Sixteen-Residue Lessons in Redesigning a Minibinder SurfaceThe target is 1-deoxy-D-xylulose-5-phosphate synthase from bacteria, and the binder is a minibinder of 67 residues.

Target sequence: MMKSKIMYIECKKEELVGEARIGRVTFSKSMRSIYYNGKTFKTLKGTGFKSNYFDVDTGEHYWISGCRKDGADRLYGERLPIYIDEDIQEEYWRNIRNLPKMVGTTIINSRK

Starting binder sequence: QFFGALDSSEEARLRQRAYRAFVQYFRRENGDSASFSDDEIFESFQILMSAFGFDGDYDDLFDFLDQ

Every structure and every outcome described here was computed, not measured, so whether any of these designs really binds is unknown.

The first step made three changes to the parent sequence, which here was the starting design. E29A, E40N and A51E together yielded a binder that, compared to the parent sequence, was predicted to grip the target less firmly, so the parent was kept. In the parent, Glu29 on the first helix made only slight contact with the target's Met1 and Lys29. On the second helix, the backbone of Glu40 hydrogen-bonded to the target's Arg32, and the backbone of Ala51 to that of the target's Gly66. The variant could not be placed reliably, so its own contacts are unknown. Losing two negative charges near a basic stretch of the target may have hurt, but the changes were not separated.

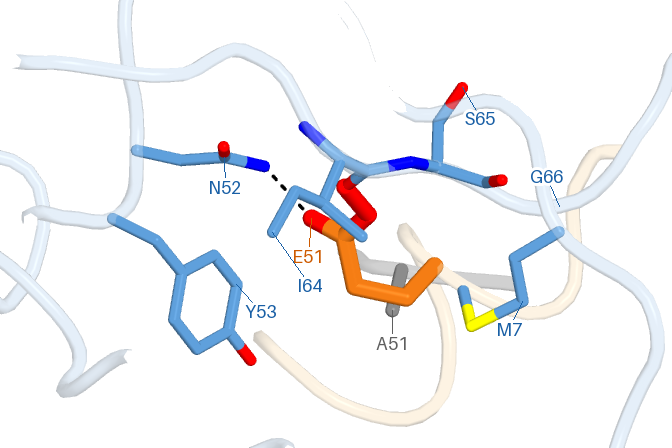
Close-up of A51E, with the old side chain in gray, the new one in orange, and the target's Met7, Asn52, Tyr53, Ile64, Ser65 and Gly66 in blue. Only one of the repeated predictions is pictured each time, with dashes for its possible hydrogen bonds; the discussion ignores those that don't recur across predictions.

The second step tried F3V, Y25D and F52R on the same parent. With these changes introduced, the predicted affinity of the binder for the target fell sharply, and they were dropped. Phe3, in a loop, had only brushed the target's Arg68. Tyr25 on the first helix had packed against the target's Lys3 and Met31, and Phe52 on the second helix against its Lys5. The model gave no trustworthy position for the variant. One plausible factor is that Arg52 brought a positive charge towards the positively charged Lys5, though any of the three changes could have contributed.

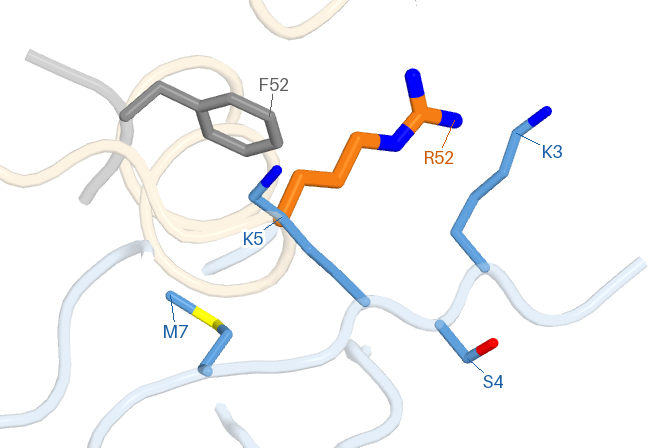
Close-up of F52R, the variant laid onto the earlier design's pose, with the target's Lys3, Ser4, Lys5 and Met7.

The third step combined F22L, R28A and F64Y. The variant was predicted to bind the target worse than the parent sequence, and it was not carried forward. Phe22 on the first helix had packed on the target's Met31, while Arg28 had no steady contact. Phe64 on the third helix had packed on the target's Lys3, Lys5, Phe27 and Met31, and its backbone had hydrogen-bonded to Lys3. Again no dependable pose was found. The hydroxyl of Tyr64 may have sat poorly among nonpolar neighbors, but this step alone cannot show it.

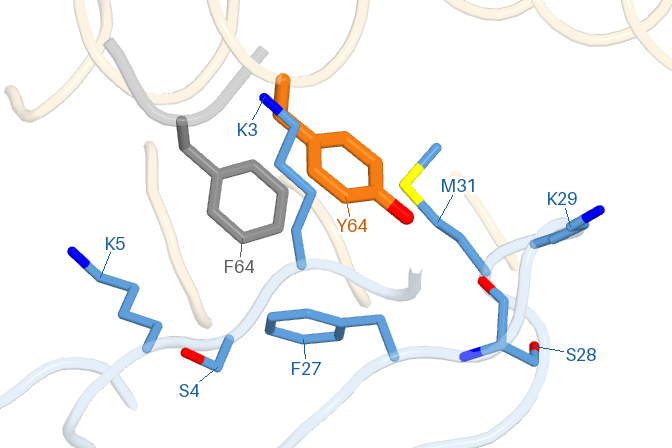
Close-up of F64Y, with the target's Lys3, Ser4, Lys5, Phe27, Ser28, Lys29 and Met31.

The fourth step brought together F3L, I47N and F54P. They yielded a binder predicted to grip the target just as firmly as the parent sequence, and the starting design stayed in place. Ile47 on the second helix had packed on the target's Arg32 and Thr43. Asn47 kept the contact with Thr43, and its backbone gained a hydrogen bond to the target's Tyr53. In the loop after that helix, Phe54 had packed on the target's Trp63, a contact that Pro54 did not keep. Leu3 had no steady contact. These gains and losses may simply have offset one another.

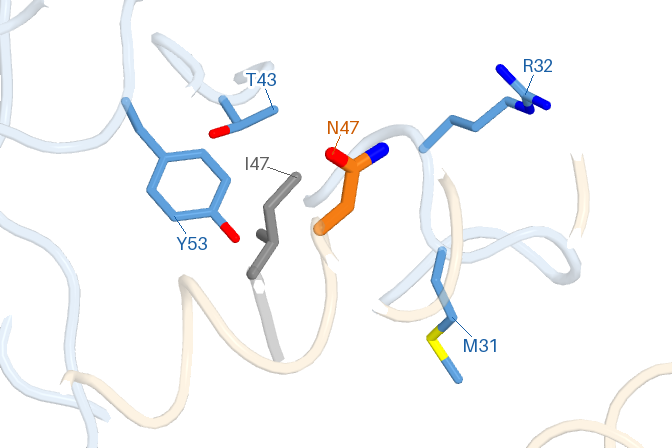
Close-up of I47N, with the target's Met31, Arg32, Thr43 and Tyr53.

The fifth step made three changes on the second helix: E40D, I47V and S50D. With them introduced, the predicted affinity of the binder for the target rose, and all three were carried forward. Asp40 now packed on the target's Arg32 and formed a salt bridge with it, where Glu40 had offered only a backbone hydrogen bond. Val47 packed on the target's Phe27, Met31, Ile34 and Tyr53. Ser50 had made no steady contact, but Asp50 packed on and hydrogen-bonded to Tyr53, and its backbone paired with that of Gly66. Opposite charges plausibly favored the contact between Asp40 and Arg32, but the step does not show which change mattered most.

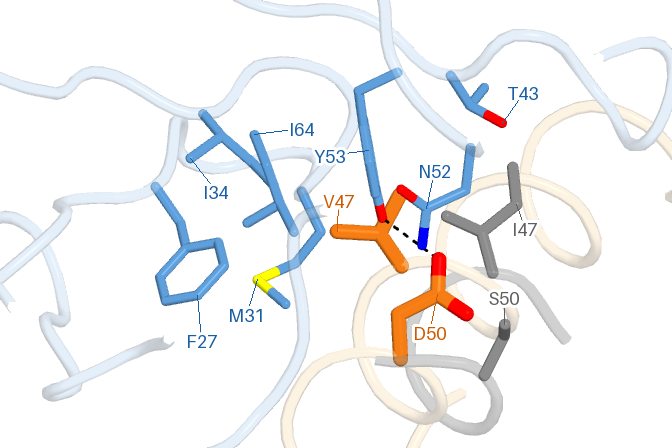
Close-up of I47V and S50D, with the target's Phe27, Met31, Ile34, Thr43, Asn52, Tyr53 and Ile64.

The sixth step added F42Y and F54P to this new parent. The variant was predicted to bind the target better, and it became the parent in turn. Residue 42, on the second helix, had no steady contact with the target before or after. Phe54 had none in this parent either, whereas Pro54 packed on the target's Gly66, and the neighboring Asp55 gained packing on the target's Lys69. The rigidity of proline may have helped to settle this loop. Still, F54P had brought no gain in its earlier company, and F42Y was not tested apart from it.

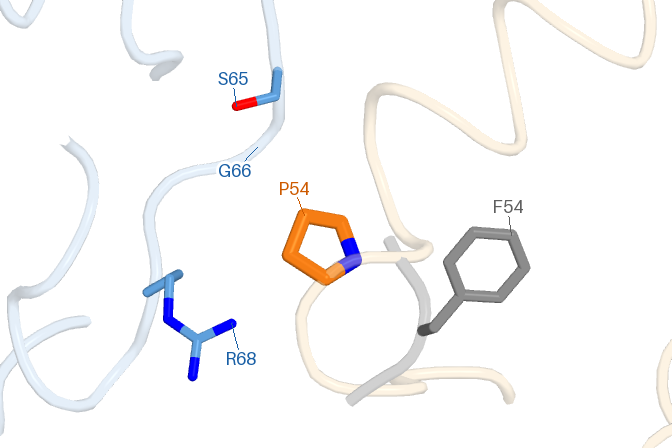
Close-up of F54P, with the target's Ser65, Gly66 and Arg68.

The seventh step paired E29L with L48E. It yielded a binder that, compared to the parent sequence, was predicted to grip the target far less firmly, and both changes were discarded. Glu29 had barely met the target's Lys29, while Leu48, on the second helix, had packed on the target's Met31. No reliable pose was available for the variant. A charged glutamate is a poor match for the nonpolar side chain of Met31, which may explain part of the loss, although E29L came with it.

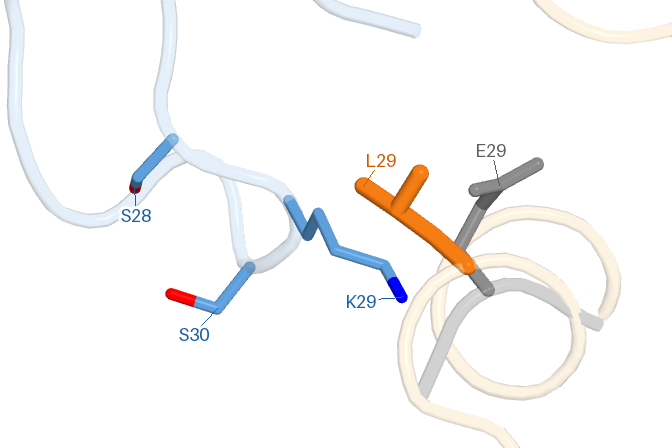
Close-up of E29L, the variant laid onto the earlier design's pose, with the target's Ser28, Lys29 and Ser30.

The eighth step made one change, A34S, in the loop between the first two helices. With it introduced, the predicted affinity of the binder for the target held steady, and the parent was retained. Neither Ala34 nor Ser34 had a steady contact with the target. A small change in polarity away from the interface would be expected to matter little.

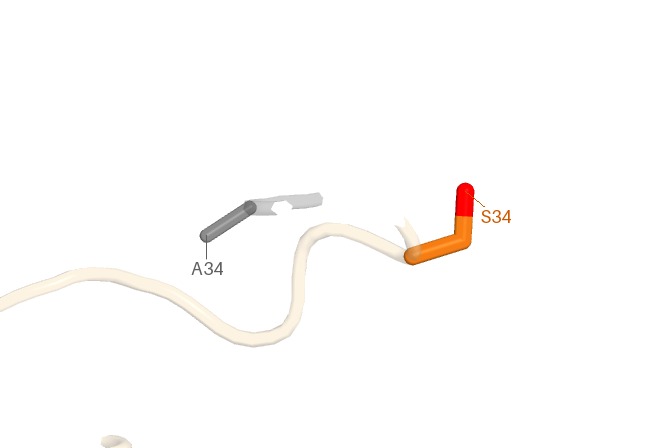
Close-up of A34S, the old binder laid onto the new pose, with no target residue close enough to be drawn.

The ninth step changed only the second helix, with A51L. The variant was predicted to bind the target far worse, and the parent was kept. Ala51 had packed on the target's Lys5 and Met7; Leu51 packed on Met7 and Phe27 instead. Around it, Val47 lost its packing on Phe27 and Ile34, and Asp50 lost its backbone hydrogen bond with Gly66. The likely reason is size: the bulkier leucine gained a nonpolar contact of its own, but seems to have disturbed its neighbors.

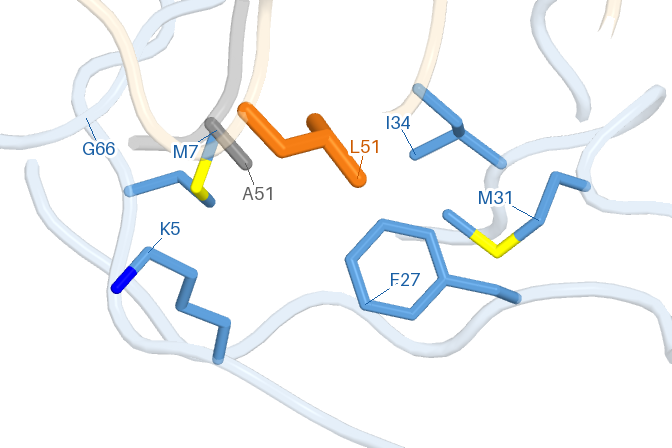
Close-up of A51L, with the target's Lys5, Met7, Phe27, Met31, Ile34 and Gly66.

The tenth step combined D40V, L48H and D57M. Together they yielded a binder predicted to grip the target less firmly than the parent sequence, and none was carried forward. Val40 still packed on the target's Arg32 but lost the salt bridge and the backbone hydrogen bond. His48 kept the packing on Met31. In the loop before the third helix, Asp57 had formed a salt bridge with the target's Lys69, and Met57 had no steady contact. The loss of two acids facing basic residues is a reasonable explanation, though their shares cannot be divided.

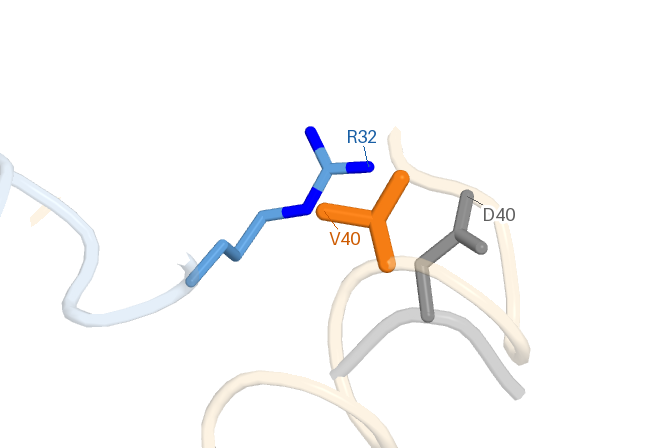
Close-up of D40V, with the target's Arg32.

The eleventh step tested F52L alone, near the end of the second helix. With this change introduced, the predicted affinity of the binder for the target rose, and Leu52 joined the parent. The direct contacts do not make the gain obvious: Phe52 had packed on the target's Lys5, while Leu52 only grazed Lys5 and Gly66. Nearby, however, Ala51 gained packing on Phe27, Pro54 on Arg68 and Phe64 on Lys5. The smaller side chain may have let these neighbors settle better.

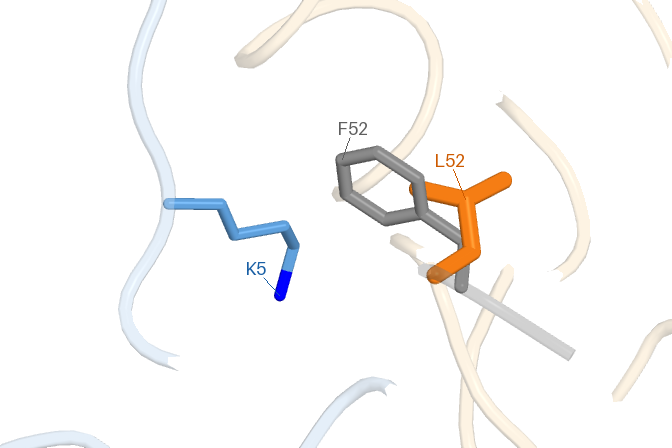
Close-up of F52L, with the target's Lys5.

The twelfth step tried L52A, F64M and L65F. The variant was predicted to bind the target far worse than the parent sequence, and it was dropped. Ala52 made only a faint contact with Lys5. Met64 kept the backbone hydrogen bond to the target's Lys3 but lost the packing on Lys3, Lys5, Phe27 and Met31. Leu65, also on the third helix, had hydrogen-bonded to Lys3 through its backbone, and Phe65 barely reached that residue. Losing the broad aromatic face of Phe64 may have been costly, but the changes were made together.

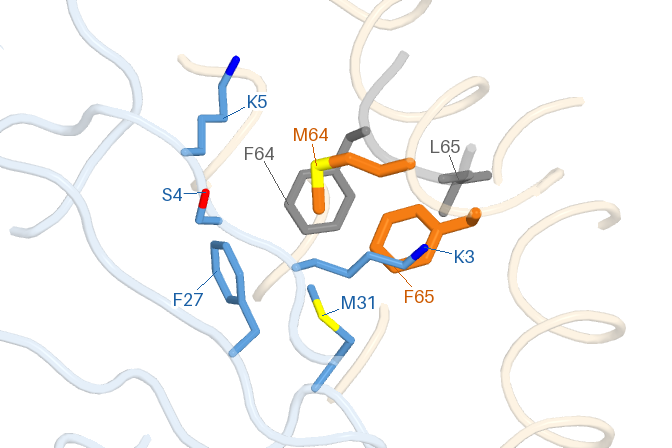
Close-up of F64M and L65F, with the target's Lys3, Ser4, Lys5, Phe27 and Met31.

The thirteenth step joined E43L, L52E and Q67N. It yielded a binder that, compared to the parent sequence, was predicted to grip the target less firmly, so the parent remained. Glu43 on the second helix had formed salt bridges with the target's Arg32 and Lys45; Leu43 kept only packing on Lys45. At the binder's end, Gln67 had hydrogen-bonded to Lys3 and to the backbone of Ser4, and Asn67 had no steady contact. Removing the charge at position 43 probably weakened its pairing with the two basic residues, but the other changes may have contributed.

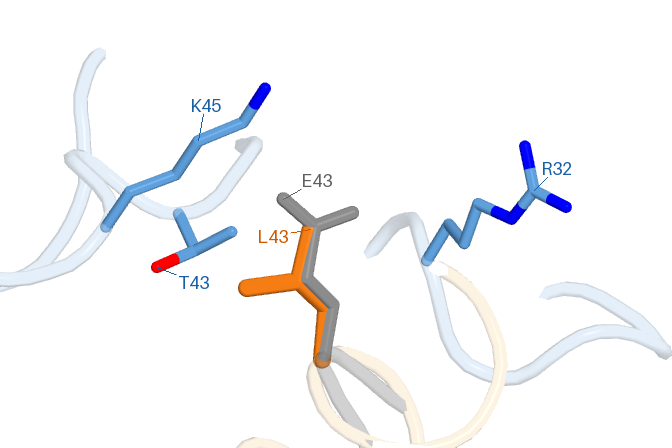
Close-up of E43L, with the target's Arg32, Thr43 and Lys45.

The fourteenth step combined F36W, S44E and G53A. With these changes introduced, the predicted affinity of the binder for the target fell sharply, and they were abandoned. Phe36, in the loop between the first two helices, had packed on the target's Ser30 and Arg32. The side chain of Ser44 had hydrogen-bonded to the backbone of Ser30, and Gly53 had lightly touched Ser65 and Gly66. The variant had no dependable pose. All three new side chains are larger than the old ones, so crowding is possible, but the contacts cannot confirm it.

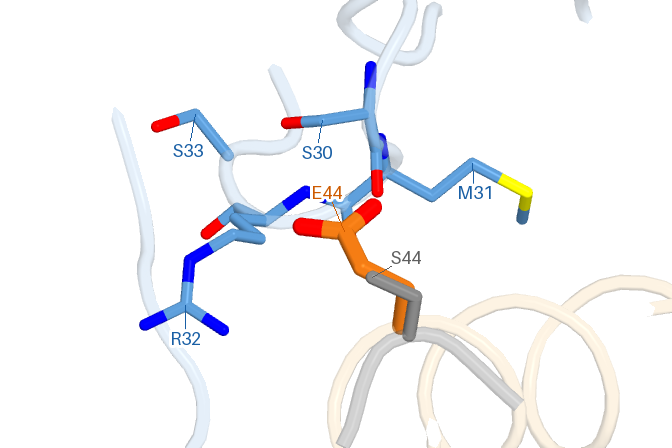
Close-up of S44E, the variant laid onto the earlier design's pose, with the target's Ser30, Met31, Arg32 and Ser33.

The fifteenth step made the single change D55N, in the loop after the second helix. The variant was predicted to bind the target far worse, and Asp55 was kept. The side chain of Asp55 had hydrogen-bonded to the backbone of the target's Lys69 and packed on that residue; Asn55 kept only the packing. Farther away, Phe22 lost Met31 and Tyr25 lost Lys3. Asparagine is close to aspartate in size but carries no charge, so the missing negative charge beside Lys69 is a likely cause.

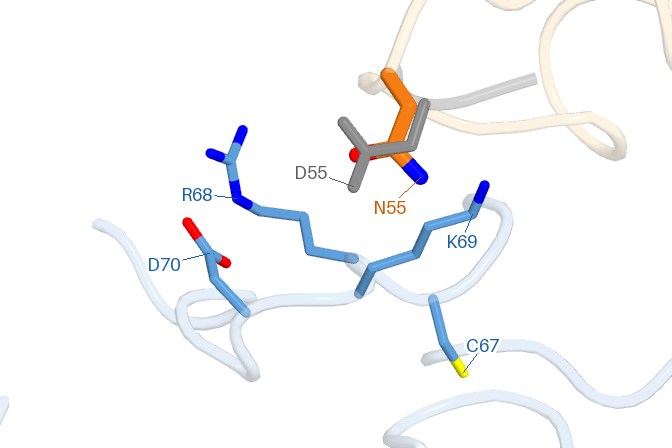
Close-up of D55N, with the target's Cys67, Arg68, Lys69 and Asp70.

The sixteenth step tested F64Y by itself on the third helix. It yielded a binder predicted to grip the target less firmly than the parent sequence, and Phe64 stayed. Tyr64 lost the packing on Lys3, Lys5, Phe27 and Met31 and the backbone hydrogen bond to Lys3. It packed instead on the target's Met2, with its side chain hydrogen-bonded to that residue's backbone. The added hydroxyl probably suited the nonpolar surroundings of Phe64 poorly.

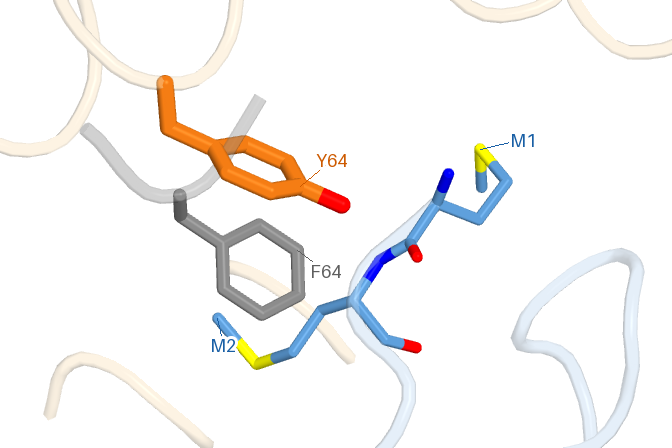
Close-up of F64Y, the old binder laid onto the new pose, with the target's Met1 and Met2.

The best design overall was therefore the parent left by the eleventh step. It carries E40D, F42Y, I47V, S50D, F52L and F54P, and it is predicted to bind far better than the starting design.

Final binder sequence: QFFGALDSSEEARLRQRAYRAFVQYFRRENGDSASFSDDDIYESFQVLMDALGPDGDYDDLFDFLDQ

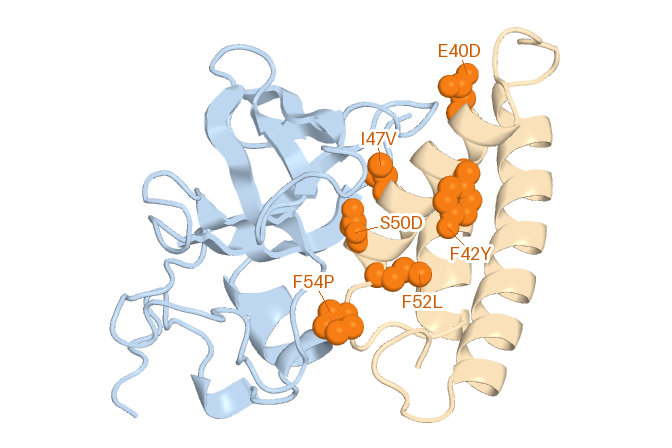
The whole final complex, with the target in pale blue, the binder in pale orange, and the side chains that differ from the start as orange spheres.

For this target, the predictions favor a nonpolar core bordered by acids. The clearest lessons come from changes made alone. Position 64 favors phenylalanine, which reaches Lys3, Lys5, Phe27 and Met31; tyrosine was predicted to be worse. Position 51 favors a small alanine over leucine, and position 55 favors aspartate over asparagine beside Lys69. Position 52 favors leucine over phenylalanine, while arginine, alanine and glutamate there appeared only in combinations that lost ground.

Other lessons are less certain because changes came together. Acids at positions 40 and 43 suit the target's Arg32 and Lys45, and Asp50 suits Tyr53 and Gly66. Val47 fits the nonpolar patch around Phe27 and Met31, although asparagine at that position was tolerated in one combination. Phe22 and Leu48 lie against Met31, where nonpolar side chains seem the safer choice, and Ser44 meets the backbone of Ser30. The predictions advise against adding bulk at position 51, removing the acid at position 55, or adding a hydroxyl at position 64. They also give reason for caution about placing positive charge near Lys5 or giving up acids that face Arg32, Lys45 and Lys69.